The target is a bacterial DUF4440 domain-containing protein: MTQVRQAIEEENAKFGEAVRQADGAAIAGLYTEDATLLPPDSDLIKGRGGIEAFWKGGLQMGIKEAVLTTVDLSGGGDLAYEIGKFALKIQPEGQEPIEQKGKYVVVWKKAPDAGWKLHVDIWNSGPAATQGR

The starting design is a 70-residue minibinder: DDDDDDDEEEVEELEEEADELVDEILEKYEDNEEKDEDVKYMYIWYRRYFRRSPKFLKYFIKLLKKLYLK

Structure prediction before any mutation:
Amino acid sequence: MTQVRQAIEEENAKFGEAVRQADGAAIAGLYTEDATLLPPDSDLIKGRGGIEAFWKGGLQMGIKEAVLTTVDLSGGGDLAYEIGKFALKIQPEGQEPIEQKGKYVVVWKKAPDAGWKLHVDIWNSGPAATQGR
Amino acid sequence: DDDDDDDEEEVEELEEEADELVDEILEKYEDNEEKDEDVKYMYIWYRRYFRRSPKFLKYFIKLLKKLYLK
């Protein structure tokens, strides 16, 4: 499990780097081809193409950083599930950065020739009462 | 909570303006599927994470005008 956790934390770092580069295709490439994204209050999004379009939308809205912090990780074989927290830095042009926080569950899937990839990704806001403050 | 009545009215006015701009942009670019998709996903992000804040609403409106109306 220690090696699996380290590999997943490396993938989370790649996610953050792709966000900093504003590279929606790079973000989508970290998911499996048939991954499922479950954003809050939205229909599910299936497949790497739709996931790329979704993240491109967020980048256009001004998302500049995503910091992903693993809280718990478990699983076995080629499957792992991660509970984590995220912080998004959003910087409207000419304004101070704003931070949005939440938590997630990611089901990770290891491909024989590609390493660990996000397979199911569900998240929601942190304490709901603090959203927008 | 009750001291936020002015903020709530401002948010409602800005949300109406944002909705009207999205509709205007989707009509303007109705034959451009790529730009329609961009605006639709930006609107999803706005509605989930950015609404209820006058600052974010003003930003979203300004961004739409900059990218699609000028």

The site on the target combines a helical stretch from A53 to M61, strand residues including L88, I90 and W123, and loops around D41 and P92. The binder faces it with helices 2 and 3. Every structure and binding effect described here is computed, not measured.

## Variant 1: D38Q, Y41I, M42F, R48Q

With these helix 2 substitutions, the interface is predicted to become stronger. Q48 trades arginine's salt bridge to target D41 and hydrogen bond to target S125 for a hydrogen bond to target W123. I41 keeps target A53 and F54 but loses I45, F42 inherits methionine's partners, and position 38 makes no lasting contact. No single substitution can take the credit, and together they become the current lead.

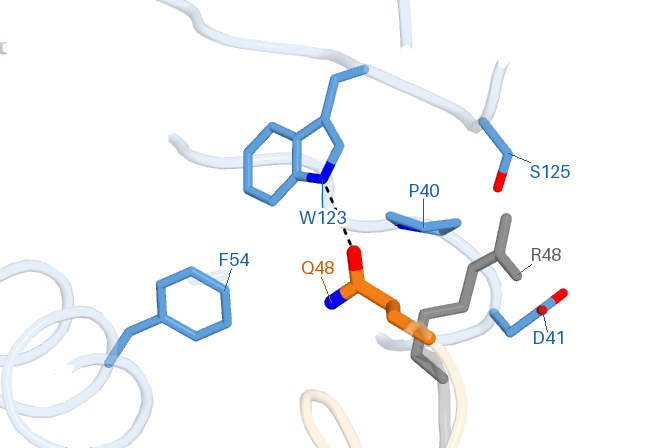
R48Q near target P40, D41, W123 and S125, with the old side chain gray, the new orange and the target blue. These views use one predicted model apiece and draw its polar contacts as dashes; the text goes by what most predictions agree on, which may be fewer bonds.

## Variant 2: Y59W, L63F

Predicted binding under this helix 3 pair is greatly improved. W59 still rests on target M61 and P92, adds Q95, and moves its hydrogen bond from the backbone of target Q60 to that of E93. F63 lies against target Q60 and M61, which leucine only grazed. The larger side chains probably fill the space better. This becomes the current lead.

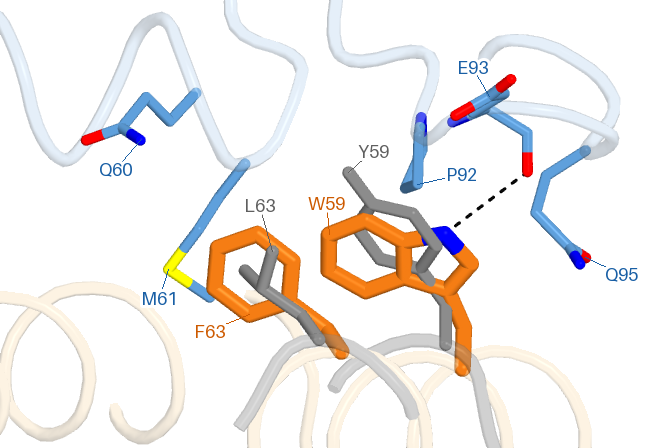
Y59W and L63F with target Q60, M61, P92, E93 and Q95.

## Variant 3: F42M, F50N, F56M, F60Y

Here, modelled binding suffers badly. M42 keeps the same partners, but N50 lets go of target M61, I90 and P92, and M56 leaves target P92, Q95 and I98. Y60 only brushes target M61. Lost nonpolar packing is the likely cost, and the current lead stays.

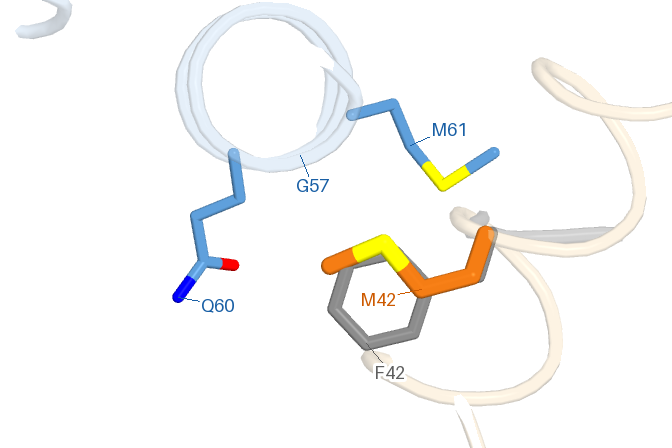
F42M beside target G57, Q60 and M61.

## Variant 4: F42R, F50M, K55T, F56V

Under this set, the interface is expected to become much weaker. R42 hydrogen-bonds to target Q60, but M50 retains only target M61, and V56, like T55, merely skims target Q95. The new bond apparently cannot replace aromatic packing around target P92.

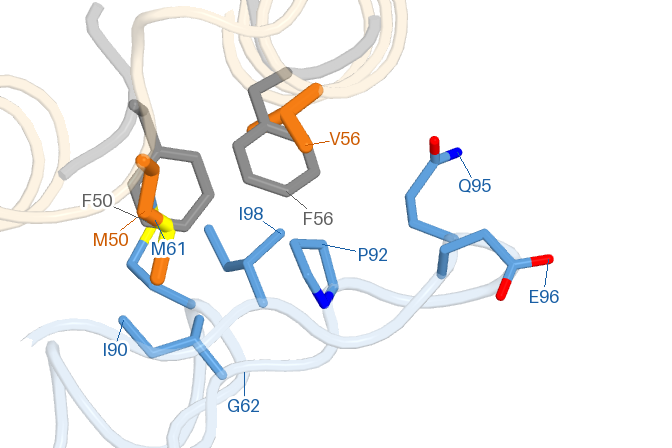
F50M and F56V with target M61, I90, P92, Q95 and I98.

## Variant 5: W45T, Y46F, Y49F, F50Y

Computed binding with these substitutions is severely impaired. No reliable bound arrangement emerges, so the new contacts are unknown. In the current lead, W45 nestles among target F54, W55, G58, M61 and I63 and hydrogen-bonds to the F54 backbone. Much smaller threonine is a plausible culprit, though it is not tested alone.

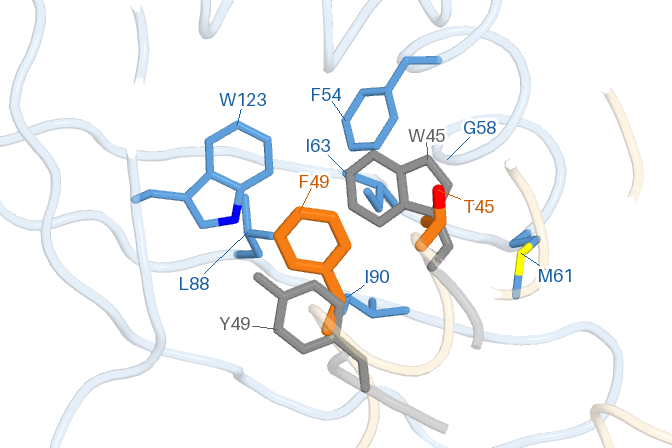
Y49F and W45T with target F54, G58, M61, L88 and I90.

## Variant 6: Q38I, F42P, F56Y, F63M

With this combination, predicted binding suffers heavily, and the binder cannot be placed with confidence. F42 and F63 previously covered target Q60 and M61. Both rings are gone, and proline, lacking a backbone NH, may also distort helix 2.

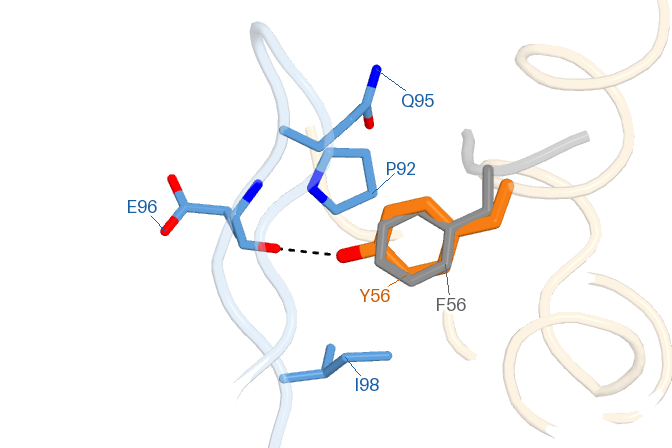
F56Y near target P92, Q95, E96 and I98.

## Variant 7: I41Y, F63S

These substitutions make the modelled interface far weaker. Y41 regains target I45, but binder I44 slips off target S42 and F54, and small S63 no longer reaches target Q60 and M61. Either loss could outweigh the contacts gained elsewhere.

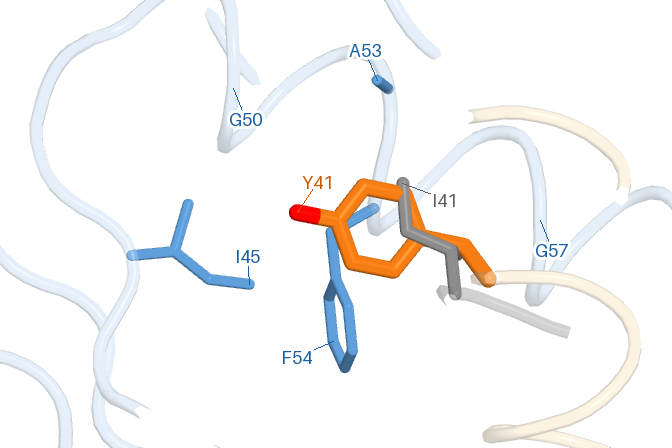
I41Y beside target I45, A53 and F54.

## Variant 8: I41V, I44D

Binding under this pair is predicted to be sharply impaired. The shorter V41 loses target A53. D44 swaps packing against target S42 and F54 for a hydrogen bond to S42, and binder Q48 loses its bond to target W123. A carboxylate probably sits poorly beside the target's F54 ring.

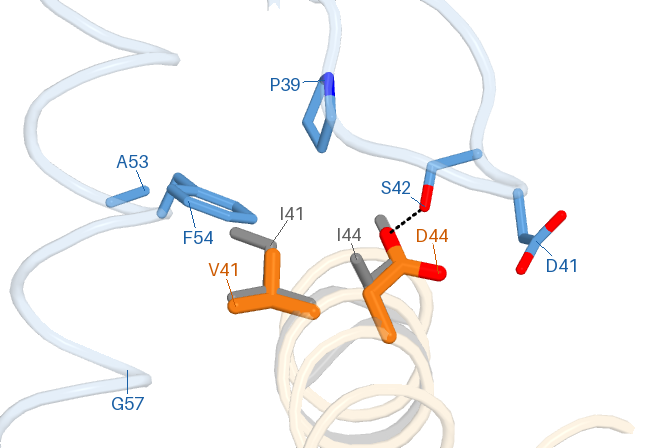
I41V and I44D with target S42, A53 and F54.

## Variant 9: I41E, I44R

With charges at both positions, computed binding suffers greatly. E41 keeps target A53 and F54, while R44 keeps isoleucine's partners and adds hydrogen bonds to target S42 and the D43 backbone. Partly burying the charges may cost more than those bonds return. Binder Q48 also releases target W123, and F63 loses target Q60.

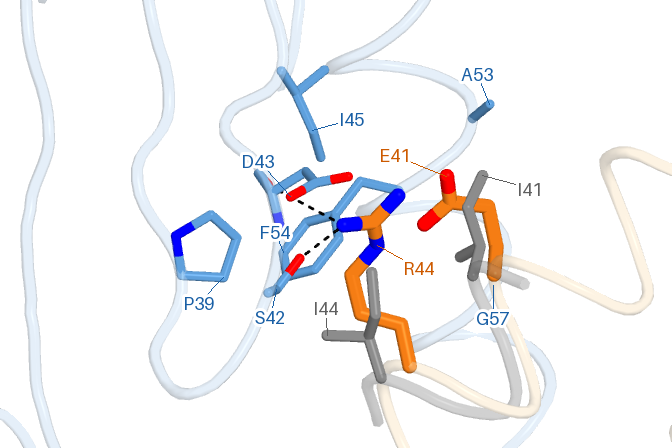
I44R and I41E with target S42, D43, A53 and F54.

## Variant 10: F56Y, F63Q

The predicted interface becomes much weaker with this pair. Y56 preserves the old packing and adds a hydrogen bond to the target's E96 backbone. Q63, however, abandons target Q60 and M61, making it the likelier cause.

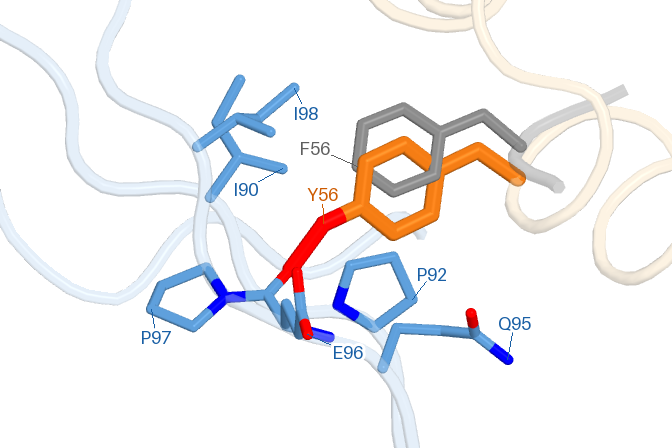
F56Y among target P92, Q95, E96 and I98.

## Variant 11: I44L, Y49N

Modelled binding under these substitutions is strongly impaired. L44 loses target F54, and N49 scarcely reaches target L88, I90 and Q100, where tyrosine lay. Hydrogen bonds to target W123 and E93 also disappear. A short amide seems a poor match for this largely nonpolar strand surface.

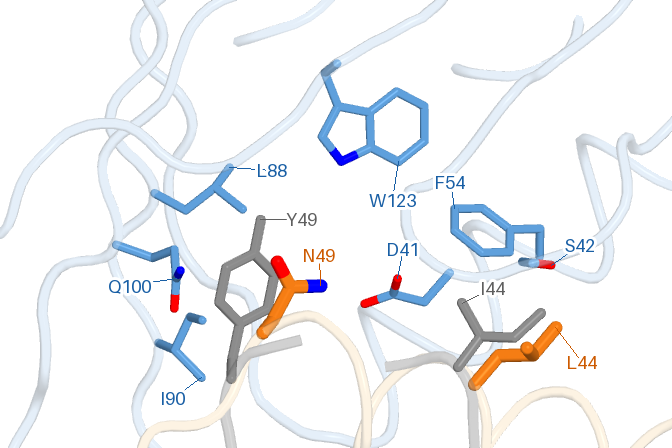
Y49N and I44L with target S42, F54, L88, I90 and Q100.

## Variant 12: F42L, F63N

For this pair, binding is expected to suffer severely. L42 still meets target G57, Q60 and M61, but N63 leaves target M61 and only grazes Q60. Binder I44 loses target F54 too. Again, a polar side chain appears unable to stand in for the ring at 63.

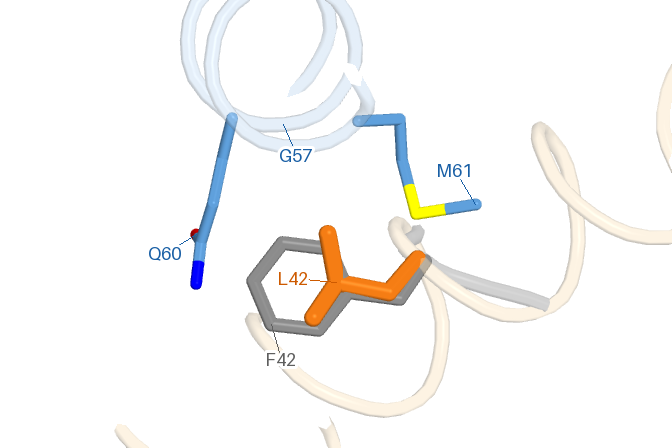
F42L beside target G57, Q60 and M61.

## Variant 13: I41L, Q48L, F50Y, F60Y

Under this set, the computed interface becomes far weaker. L41 and Y60 keep their partners, but L48 cannot hydrogen-bond to target W123, and Y50 disengages from target M61, I90 and P92. Binder W59 also loses its bond to target E93, so the damage may be spread out.

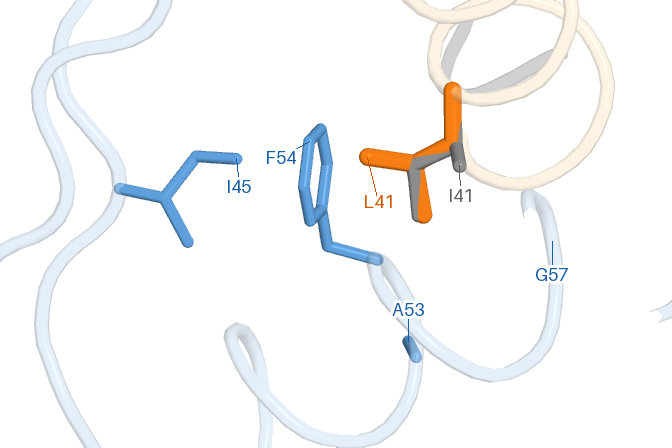
I41L near target I45, A53 and F54.

## Variant 14: I41L, I44M

Predicted binding with these nonpolar replacements is greatly impaired. Both keep the old partners, and M44 adds target P39, so their own contacts do not explain the result. Binder Q48 does lose its bond to target W123, hinting that isoleucine's shape helps seat helix 2.

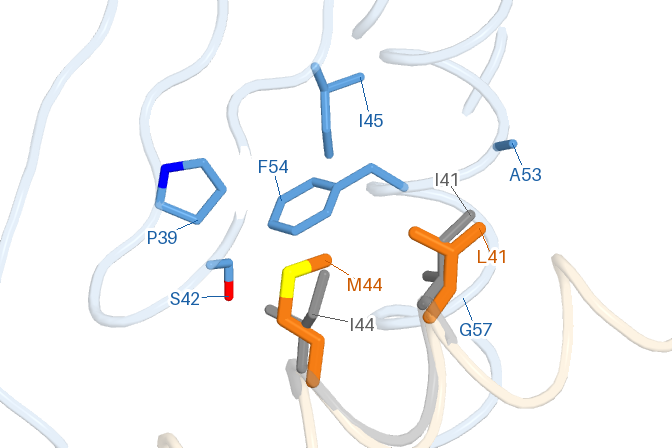
I44M and I41L with target P39, S42, A53 and F54.

## Variant 15: F42I, Y46Q, F50M, K55F

With these substitutions, modelled binding suffers badly, leaving no trustworthy complex to inspect. In the current lead, F42 and F50 press on target M61 and Y46 brushes it. Removing those rings together may undo that packing.

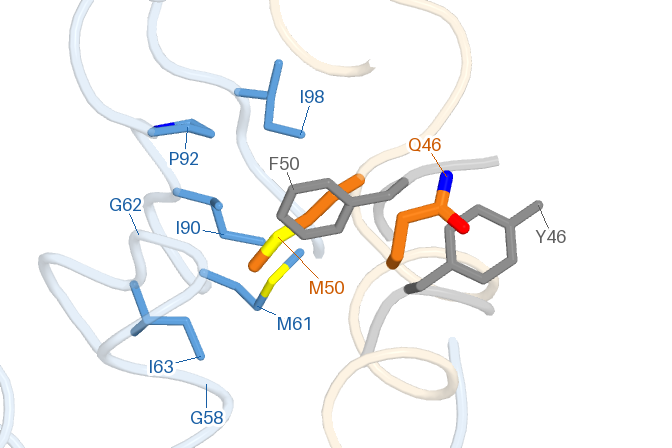
F50M and Y46Q with target M61, I90 and P92.

## Variant 16: F42L, Y49F, F56Y, F63H

The interface is predicted to become weaker under this combination. L42, F49 and Y56 retain their packing, and target E96 gains a backbone hydrogen bond from Y56 and a salt bridge from binder K55. H63, though, loses target M61 and hardly meets Q60, which probably outweighs the gains.

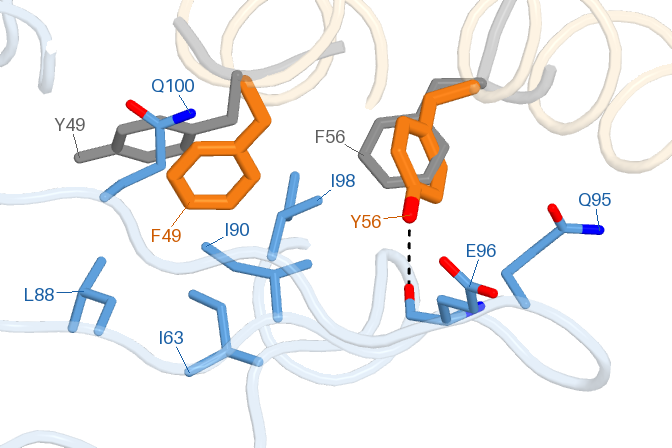
Y49F and F56Y with target L88, I90, E96 and I98.

## Variant 17: R47L, F50Q

Computed binding under this pair is roughly preserved. L47 gives up arginine's hydrogen bond to the target's D41 backbone. Q50 leaves target M61, I90 and P92, instead touching target S125 and making a backbone hydrogen bond with target Q100. These new contacts may offset the losses, but the current lead stays.

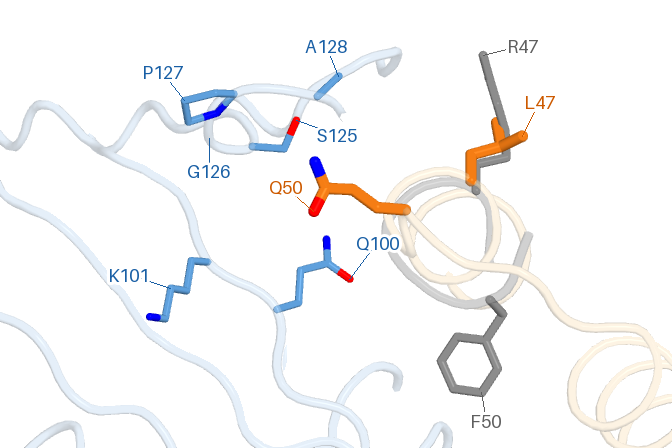
F50Q and R47L near target Q100 and S125, with the old binder overlaid on the new pose.

## Variant 18: P54A, K70Q

With this pair, predicted binding improves. Neither position holds a lasting contact with the target before or after, so contacts offer no explanation. Position 70 is the binder's tail end, while alanine at 54 might subtly adjust helix 3. Both substitutions join the current lead.

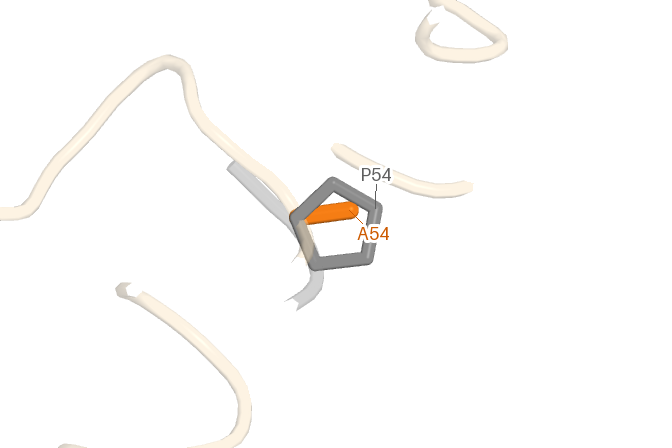
P54A, with no target residue near enough to draw.

## Variant 19: D4T, I44Q

Under these substitutions, the interface is expected to become much weaker. Position 4, in a loop, has no stable contact either way. Q44 keeps target S42 and F54 and adds a hydrogen bond to S42, but binder R47 and Q48 lose their bonds to target D41 and W123. Every variant replacing I44 loses that W123 bond, suggesting that isoleucine helps position its neighbours. The current lead stands.

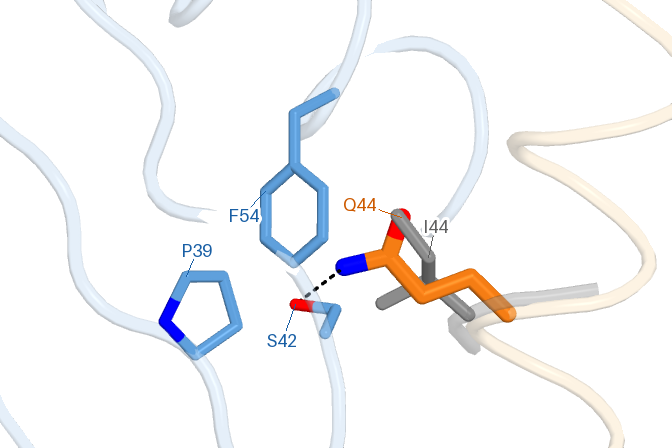
I44Q beside target P39, S42 and F54.

## What this target wants

The best design overall is variant 18: DDDDDDDEEEVEELEEEADELVDEILEKYEDNEEKDEQVKIFYIWYRQYFRRSAKFLKWFIKFLKKLYLQ

It carries D38Q, Y41I, M42F, R48Q, P54A, Y59W, L63F and K70Q. Its interface is confidently modelled, and its predicted binding is far better than the starting design's.

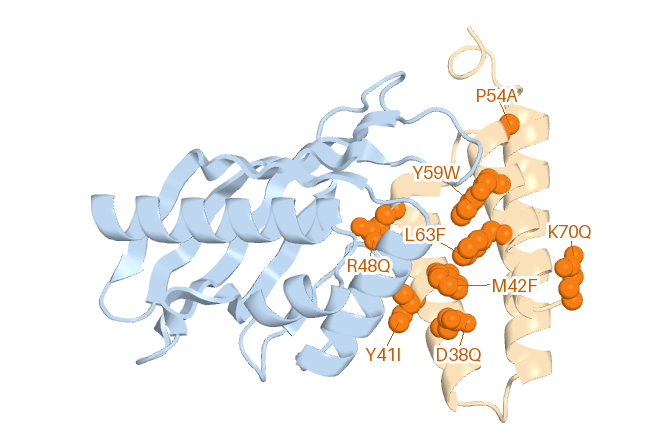
The final complex, with the target pale blue, the binder pale orange and side chains changed from the start as orange spheres.

On binder helix 2, the predictions favor isoleucines at 41 and 44 against target F54, tryptophan at 45 along the target helix, and an aromatic ring at 49 over target L88 and I90. Binder R47 and Q48 supply hydrogen bonds to the target's D41 backbone and W123.

They also favor large nonpolar side chains around target M61 and P92, provided by binder F42, F50, F56, W59, F60 and F63. F50 has some latitude, since glutamine there, paired with R47L, fares about as well.

The predictions argue against polar residues at 63, charges at 41 and 44, proline at 42, and shrinking W45, Y49 or F56, although each of these was tried alongside other substitutions. An extra hydrogen bond rarely makes up for disturbed packing on this surface.